Student: The target is Csa5, an archaeal type I-A CRISPR-associated protein, and the binder is a nanobody.

Target sequence: MSYSRSVDNLAKALAVLIVEEENYSYIDKLGYAPSKDLALYYLREALRDLHSLIRGGGFEKPYARKLLSQINLDDAEKAIEKIGEISTRRELREYLSMLASKALAISAKALLKEEKKEEGG

Starting design: EVQLLESGGGLVQPGGSLRLSCAASGFTVSDYLMSWVRQAPGKGPEWVSGINGKGGSTYYADSVKGRFTISRDNSKNTLYLQMNSLRAEDTAVYYCAKLYRDRGGQFRLYRGQGTLVTVSS

A model of the two together, with the target as the first chain:
């Protein structure tokens, strides 16, 4: 099983929080989070927030619902668990940077595509 | 009022370099995650790079990693993108961007008019 699928799912989860709630806070926290334990805490908190959105049924935007429909949450959890296997600060920073970059790319594509798709602004 | 003014685009040969600037007003760039986004003719928008607010951690799309460098100068409230080893596929209008919620509640990327980069033999 490719690690890239698991990372993509976690990145999509972060992107849903960005596009539905304007919540960049996890990207910022990952940028400051040198320790493994803190990164695990932040990412588990992000998935908890996503589960709360799902249970609340409050997805307002079609592009957030579309992103959510593409997420395998078990794979997203596996991407978080991969952090426990990382042994160096450099590897951890590189993993978190890749994750944040994927989430930003997904969110920007979704937001810009939806703005231009219909009435344009 | 938030304003973003991109500059520095132009015509350059493959392998060349350009430095883009984004002068921001109406907010402090170091308080936000700032991004560069590009749009090639006839294609959808593509997120290129980002820099987080507090820690200054940088993020890159795979297509530009190793060639582009995002930075900022907080004293000038200005964001930069150093583009090296330019390729024809880098031809696009480049925008700096900040995520924002508009008055209608829609999530948007605030961006300026953009600056055109043309990479051609």
């Amino acid at each position: 099983m490719s690690y890239s699928r698991s990372v993509d799912n976690l990145a999509k989860a972060l992107a849903v929080l960005i596009v539905e709630e304007e919540n960049y806070s996890y990207i910022d926290k990952l940028g400051y989070a040198p320790s493994k334990d803190l990164a695990l805490y932040y990412l588990r908190e992000a998935l908890r927030d996503l589960h709360s959105l799902i249970r609340g049924g409050g997805f307002e935007k079609p592009y957030a619902r579309k992103l959510l429909s593409q997420i395998n949450l078990d794979d997203a959890e596996k991407a978080i668990e991969k952090i426990g296997e990382i042994s160096t600060r450099r590897e951890l920073r590189e993993y978190l940077s890749m994750l944040a970059s994927k989430a930003l790319a997904i969110s920007a594509k979704a937001l810009l595509k939806e703005e231009k798709k219909e009435e344009g602004g | 009022e938030v304003q973003l003014l991109e500059s520095g685009g132009g015509l350059v040969q493959p392998g060349g370099s350009l430095r883009l600037s984004c002068a921001a007003s109406g907010f402090t760039v170091s308080d936000y995650l700032m991004s560069w986004v590009r749009q090639a003719p006839g294609k959808g928008p593509e997120w290129v790079s980002g820099i987080n607010g507090k820690g200054g951690s940088t993020y890159y799309a795979d297509s530009v990693k190793g060639r582009f460098t995002i930075s900022r100068d907080n004293s000038k409230n200005t964001l930069y993108l150093q583009m090296n080893s330019l390729r024809a596929e880098d031809t696009a209008v480049y925008y700096c961007a900040k995520l924002y919620r508009d008055r209608g509640g829609q999530f948007r990327l605030y961006r300026g008019q953009g600056t055109l980069v043309t990479v051609s033999s």

How does the starting design sit on the target?

Tutor: The structures and binding changes here all come from computer prediction, with nothing measured in a lab. Numbering runs sequentially along each chain, without an antibody scheme.

The binder lies against a mostly helical surface. In CDR2, its Y59 rests on target I27, S97, A100, S101 and L104, and its S57 hydrogen-bonds to the backbone of target G31. From the framework, W47 covers target S101, L104, A105 and A108, while V37 and P45 meet target L112. L33 in CDR1 touches target Y24 and L104, and CDR3 reaches target E22, Y24, A108 and L112. Each trial alters the best binder so far, called the template.

Student: How does L99F change binding?

Tutor: It is predicted to boost binding. In CDR3, the leucine touches target Y24, whereas the phenylalanine lies against target A108 and L111. The larger ring probably fills this nonpolar patch better. L99F joins the template.

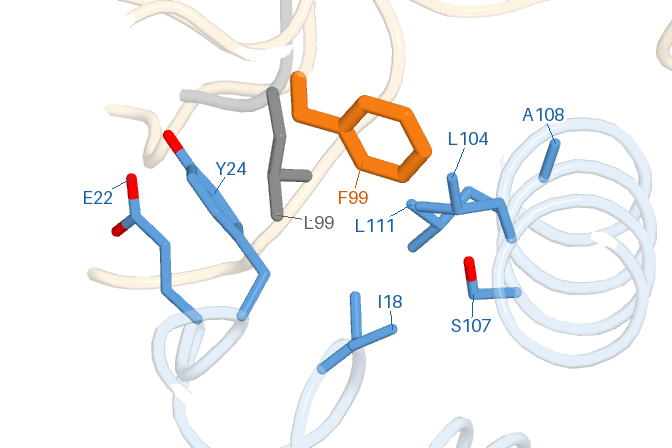
L99F near target Y24, A108 and L111, with the old side chain gray, the new one orange and target residues blue. The close-ups each come from a single predicted structure, whose polar contacts are dashed; the text goes by what most predictions agree on, which may be fewer bonds.

Student: Would S57G/F99L hurt how the binder sticks?

Tutor: Yes, it's predicted to hurt badly. In the template, S57 bonds to target G31 and F99 contacts target A108 and L111. The variant cannot be placed reliably, so its contacts are unknown. Both side chains shrink, and either loss could matter.

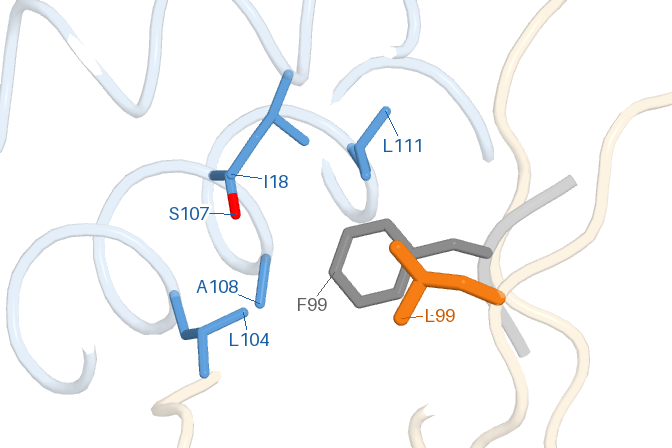
The F99L substitution, with target L104, A108 and L111.

Student: What would you expect from Y59T?

Tutor: Expect much weaker binding. The template's tyrosine hydrogen-bonds to the backbone of target I27 and lies across I27, A100, S101 and L104. No dependable binding arrangement emerges with threonine, which is probably too short to span that surface.

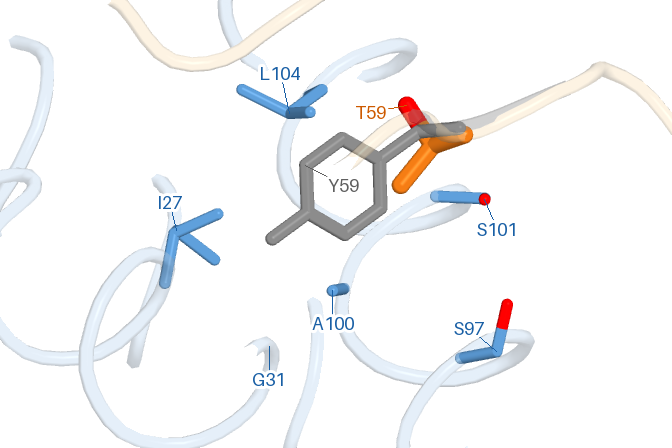
Y59T laid onto the template's pose, beside target I27, A100, S101 and L104.

Student: Does S57R/F99L gain affinity?

Tutor: No, predicted affinity falls. Binder R57 keeps the hydrogen bond to target G31 but brings a positive charge near target R93. Binder position 99 trades target A108 for Y24 while keeping L111. Charge repulsion, the missing ring or both may be responsible.

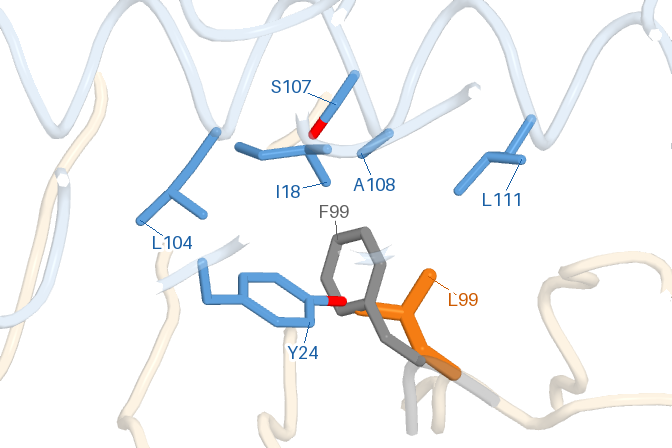
The F99L substitution, with target Y24, A108 and L111.

Student: How does Q106H affect binding?

Tutor: Predicted binding stays about as it is. This CDR3 glutamine only grazes target K61, Y63 and E118, and histidine settles against K61. That contact seems to add little, and the template keeps Q106.

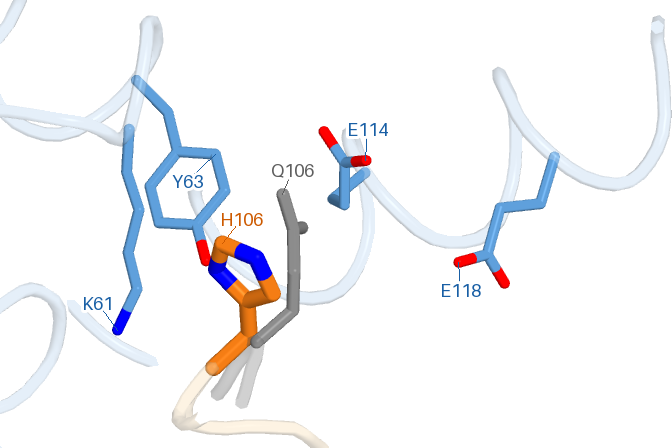
Q106H near target K61, Y63 and E118.

Student: Would Y59L/F107W weaken the binder's hold?

Tutor: Yes, severely, by the prediction. Besides the tyrosine, this replaces CDR3's F107, which contacts target I18, V19, E22, Y24 and L111. The variant has no trustworthy placement, so the effect of losing the tyrosine ring cannot be separated from that of the bulkier tryptophan.

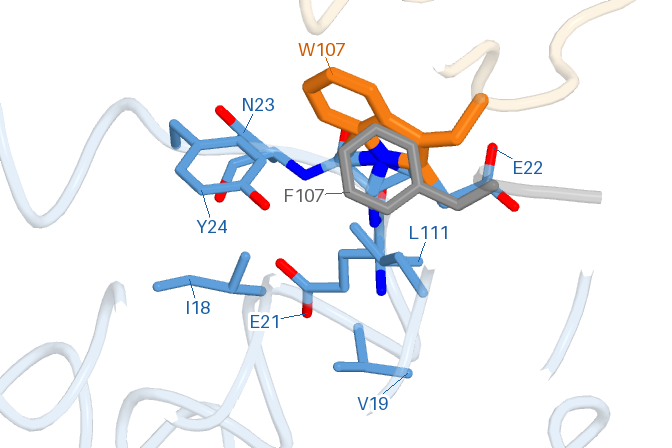
The F107W substitution, with target I18, E22, Y24 and L111.

Student: What should happen with L33V/F107Y?

Tutor: Expect weaker binding. Binder V33 keeps target Y24 but loses L104. Binder Y107 hydrogen-bonds to the backbone of target I18, V19, E21 and E22, yet leaves Y24. Its neighbours change too: binder R101 swaps its salt bridge with target E22 for hydrogen bonds, and binder L109 trades target A108 and L111 for E115. The new polar bonds may not repay the lost packing.

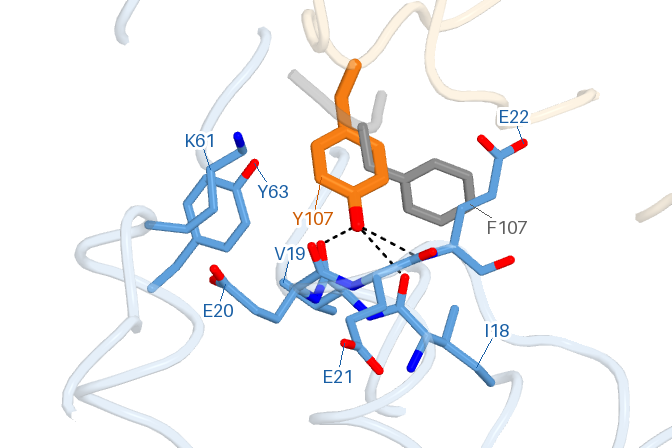
The F107Y substitution, with target I18, V19, E21 and E22.

Student: Is L33I/G105Y a gain in affinity?

Tutor: No, it reduces modelled affinity. Isoleucine touches target Y24 and L104, as leucine does. In CDR3, G105 only skims target K61, while Y105 bonds to it through its own backbone. These contacts don't explain the decline.

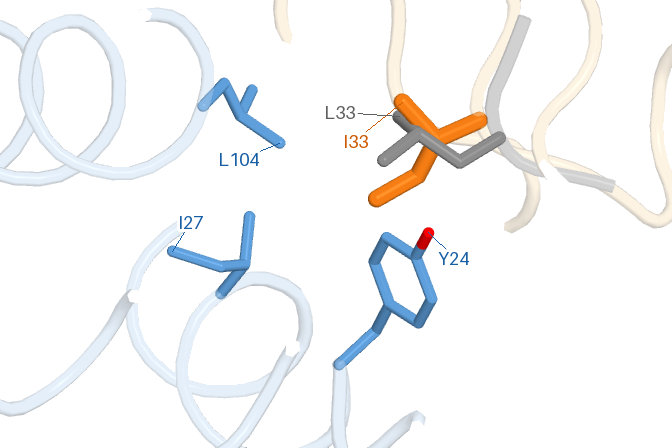
The L33I substitution, with target Y24, I27 and L104.

Student: Briefly, what does L33A do to binding?

Tutor: It is predicted to erode it. Alanine still touches target Y24 but no longer reaches L104. That suggests leucine is useful as a nonpolar bridge between the two.

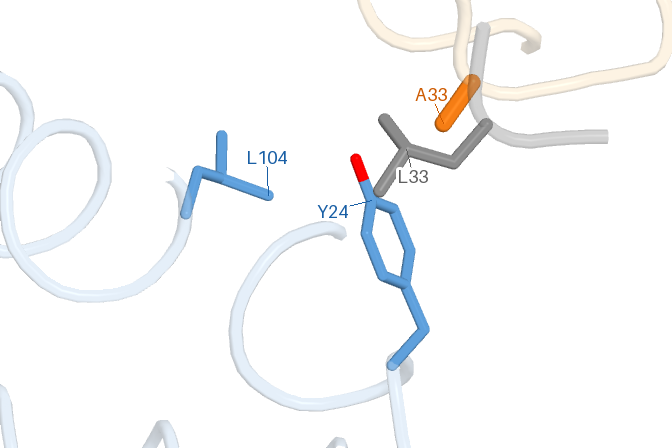
L33A beside target Y24 and L104.

Student: Would L33Q hurt?

Tutor: Yes, it's predicted to. Glutamine reaches both target Y24 and L104, although binder L109 loses contact with target L111. Reach alone seems insufficient at position 33, and a polar amide probably suits these neighbours less well than leucine's shape and greasy surface.

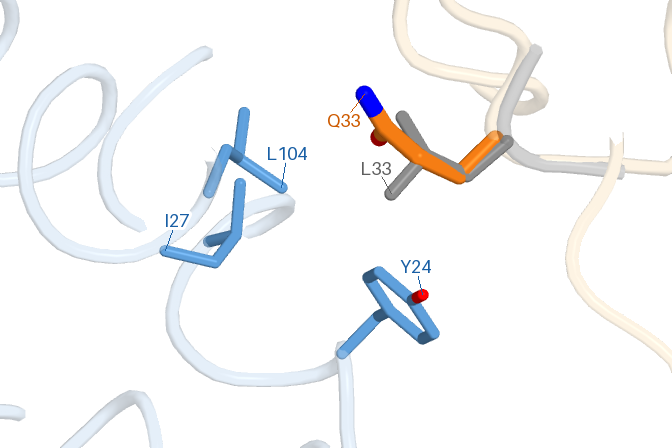
L33Q beside target Y24, I27 and L104.

Student: What would you expect if Y59P/L109Y were applied?

Tutor: Expect far weaker binding. The template's Y59 spans target I27 and L104, and its L109 sits on target A108, L111 and L112. The variant's position is too uncertain to read contacts from. Proline removes the aromatic ring and constrains the backbone, while tyrosine might crowd position 109, but neither effect is isolated.

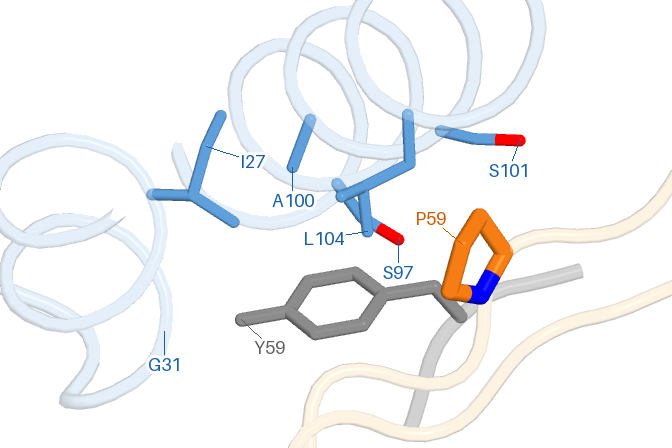
The Y59P substitution, with target I27, A100, S101 and L104.

Student: Is Y59S a gain-of-affinity substitution?

Tutor: No, computed affinity drops sharply, and no convincing complex forms in the prediction. Serine, like threonine, offers a hydroxyl without the ring that covers target I27, A100, S101 and L104. Together, these single substitutions suggest that a hydroxyl on a short side chain cannot stand in for tyrosine.

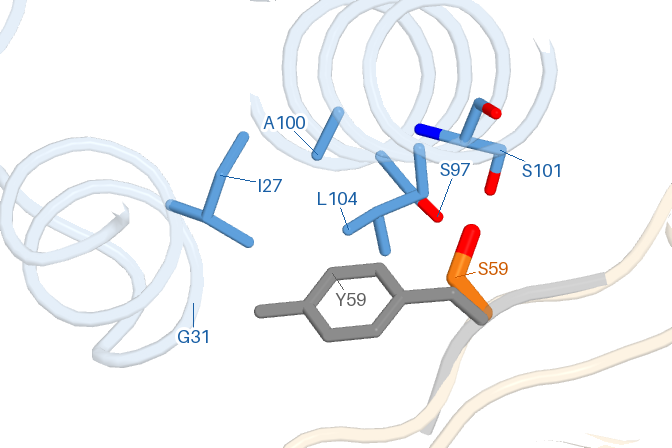
Y59S laid onto the template's pose, beside target I27, A100, S101 and L104.

Student: How does Y59N/G105E change binding?

Tutor: It greatly erodes predicted binding. Glutamate might in principle pair with target K61, which binder G105 brushes, but there is no reliable structure to show it. Losing Y59 is a plausible cause given the earlier trials, though G105E could contribute.

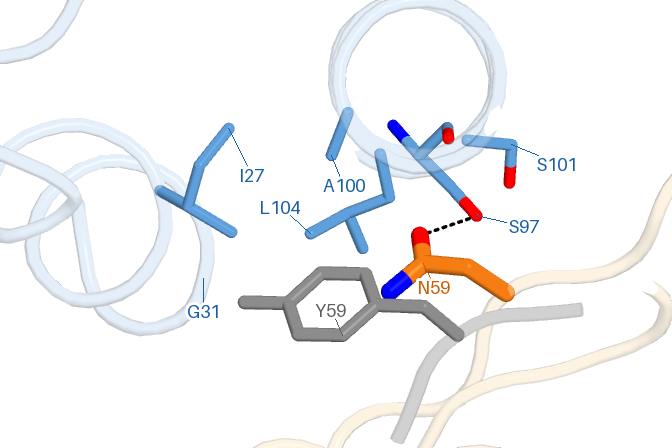
The Y59N substitution, with target I27, A100, S101 and L104.

Student: Would K54R/G55N hurt how it sticks?

Tutor: No, it's actually predicted to help. In the template, both CDR2 residues make only glancing contact with target Y32. Now R54 forms a salt bridge with target D28, and N55 hydrogen-bonds to that residue's backbone while leaning on target Y32. Binder Y59 loses its hydrogen bond to target I27, apparently an affordable cost. The gain belongs to the pair, and both enter the template.

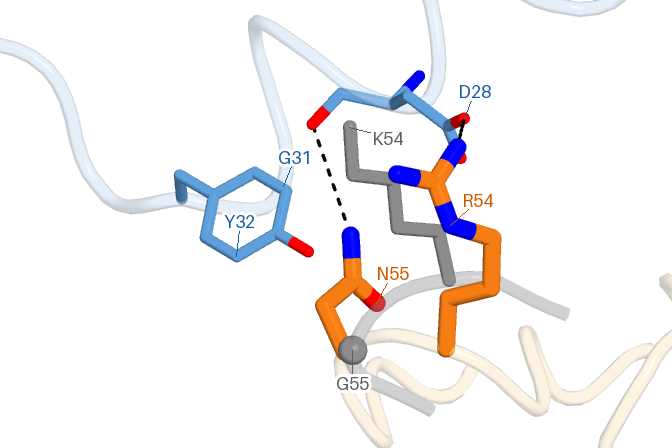
K54R/G55N beside target D28, G31 and Y32.

Student: What would you expect from F99L on this template?

Tutor: Expect much weaker binding. Here the phenylalanine touches both target Y24 and L111, and leucine retains only L111. With no accompanying substitution, this supports the idea that the larger ring fills the space better. F99 stays.

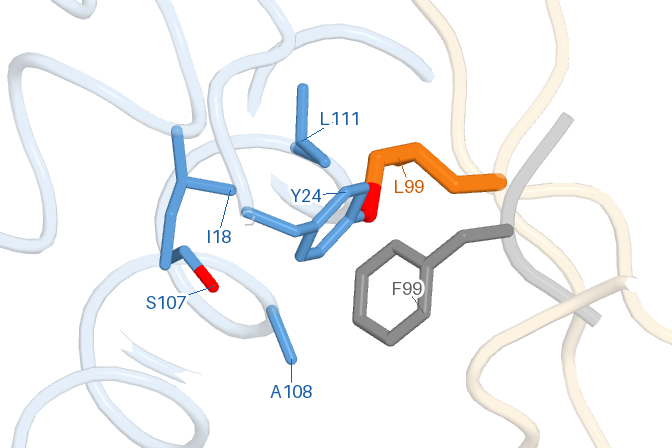
F99L near target Y24, A108 and L111.

Student: Does R108W/L109F raise affinity?

Tutor: No, predicted affinity falls steeply. Binder R108 has a salt bridge with target E118, whereas the uncharged tryptophan hardly meets target K116 and E118. At binder position 109, phenylalanine keeps target L112 but loses A108. Lost charge pairing and a poorer fit could both count.

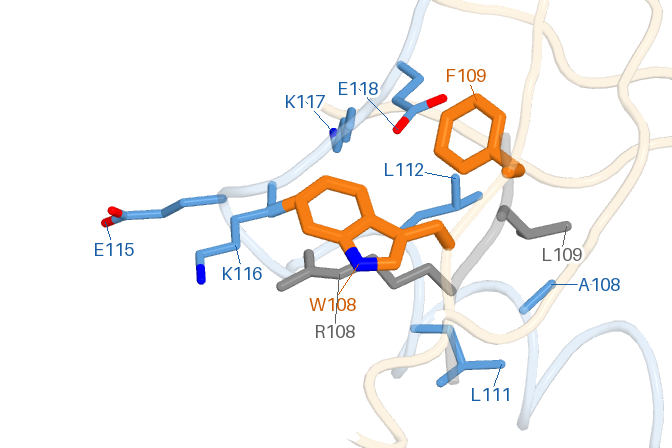
R108W/L109F near target A108, L112, K116 and E118.

Student: In short, what does Q106R/F107L do to binding?

Tutor: It boosts predicted binding. Binder Q106 only grazes target E22 and K61, while arginine lies against E22 and forms a salt bridge with target E118. Binder L107 keeps the backbone hydrogen bond to target E22 and the contacts with E22, Y24 and L111, exchanging I18 for N23. Binder R101 loses its salt bridge with target E22. Extra positive charge plausibly suits this acidic patch, though neither substitution is tested alone. Both are carried forward.

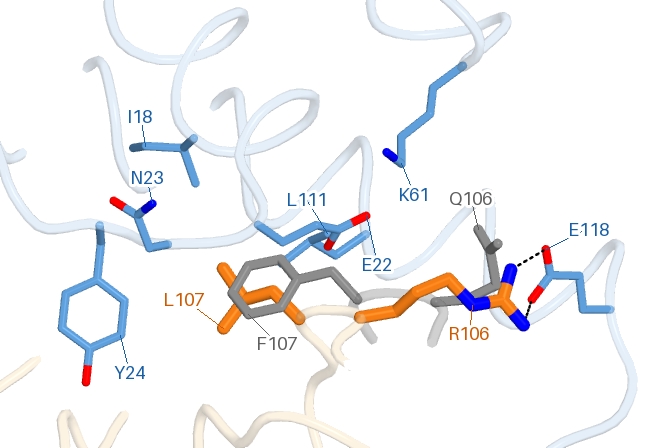
Q106R/F107L beside target E22, N23, Y24, L111 and E118.

Student: Which design comes out best overall?

Tutor: The one carrying K54R/G55N/L99F/Q106R/F107L. It is predicted to bind far better than the start, with a confidently modelled interface.

Final design: EVQLLESGGGLVQPGGSLRLSCAASGFTVSDYLMSWVRQAPGKGPEWVSGINGRNGSTYYADSVKGRFTISRDNSKNTLYLQMNSLRAEDTAVYYCAKFYRDRGGRLRLYRGQGTLVTVSS

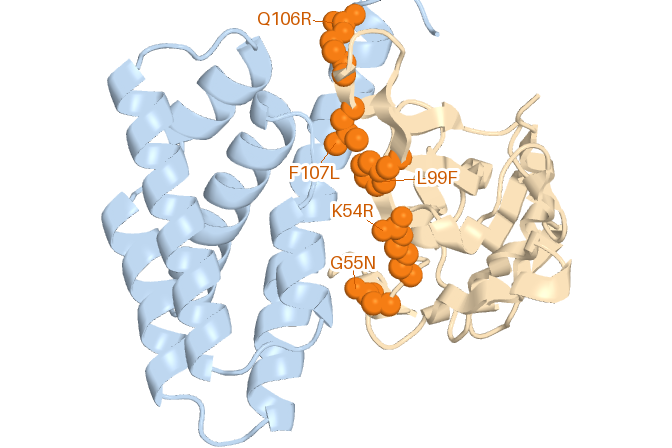
The final complex, with the target pale blue, the binder pale orange and side chains that differ from the start as orange spheres.

Student: So what does this target want from a binder?

Tutor: The predictions favor a nonpolar core with aromatic rings at two binder positions: Y59 over target I27, A100, S101 and L104, and F99 against target Y24 and L111. Single substitutions support both, as well as leucine at binder position 33, bridging target Y24 and L104. Binder L109 and framework V37, P45 and W47 extend the packing along the target's helical surface, though those framework positions go untested.

Around that core, they favor polar and charged partners. Binder R106 and R108 pair with target E118, and binder L107 fits against the target loop from E22 to Y24. In CDR2, S57 bonds to target G31, and R54 with N55 is favored as a pair. In the final complex, binder N55 rests on target G31 and Y32 and binder N52 bonds to target D28, but the R54 salt bridge no longer appears, so that detail is less certain.

The predictions argue most clearly against replacing binder Y59 or L33, or returning F99 to leucine. From paired substitutions only, they also caution against positive charge near target R93 and against bulky aromatics in place of binder R108 and L109.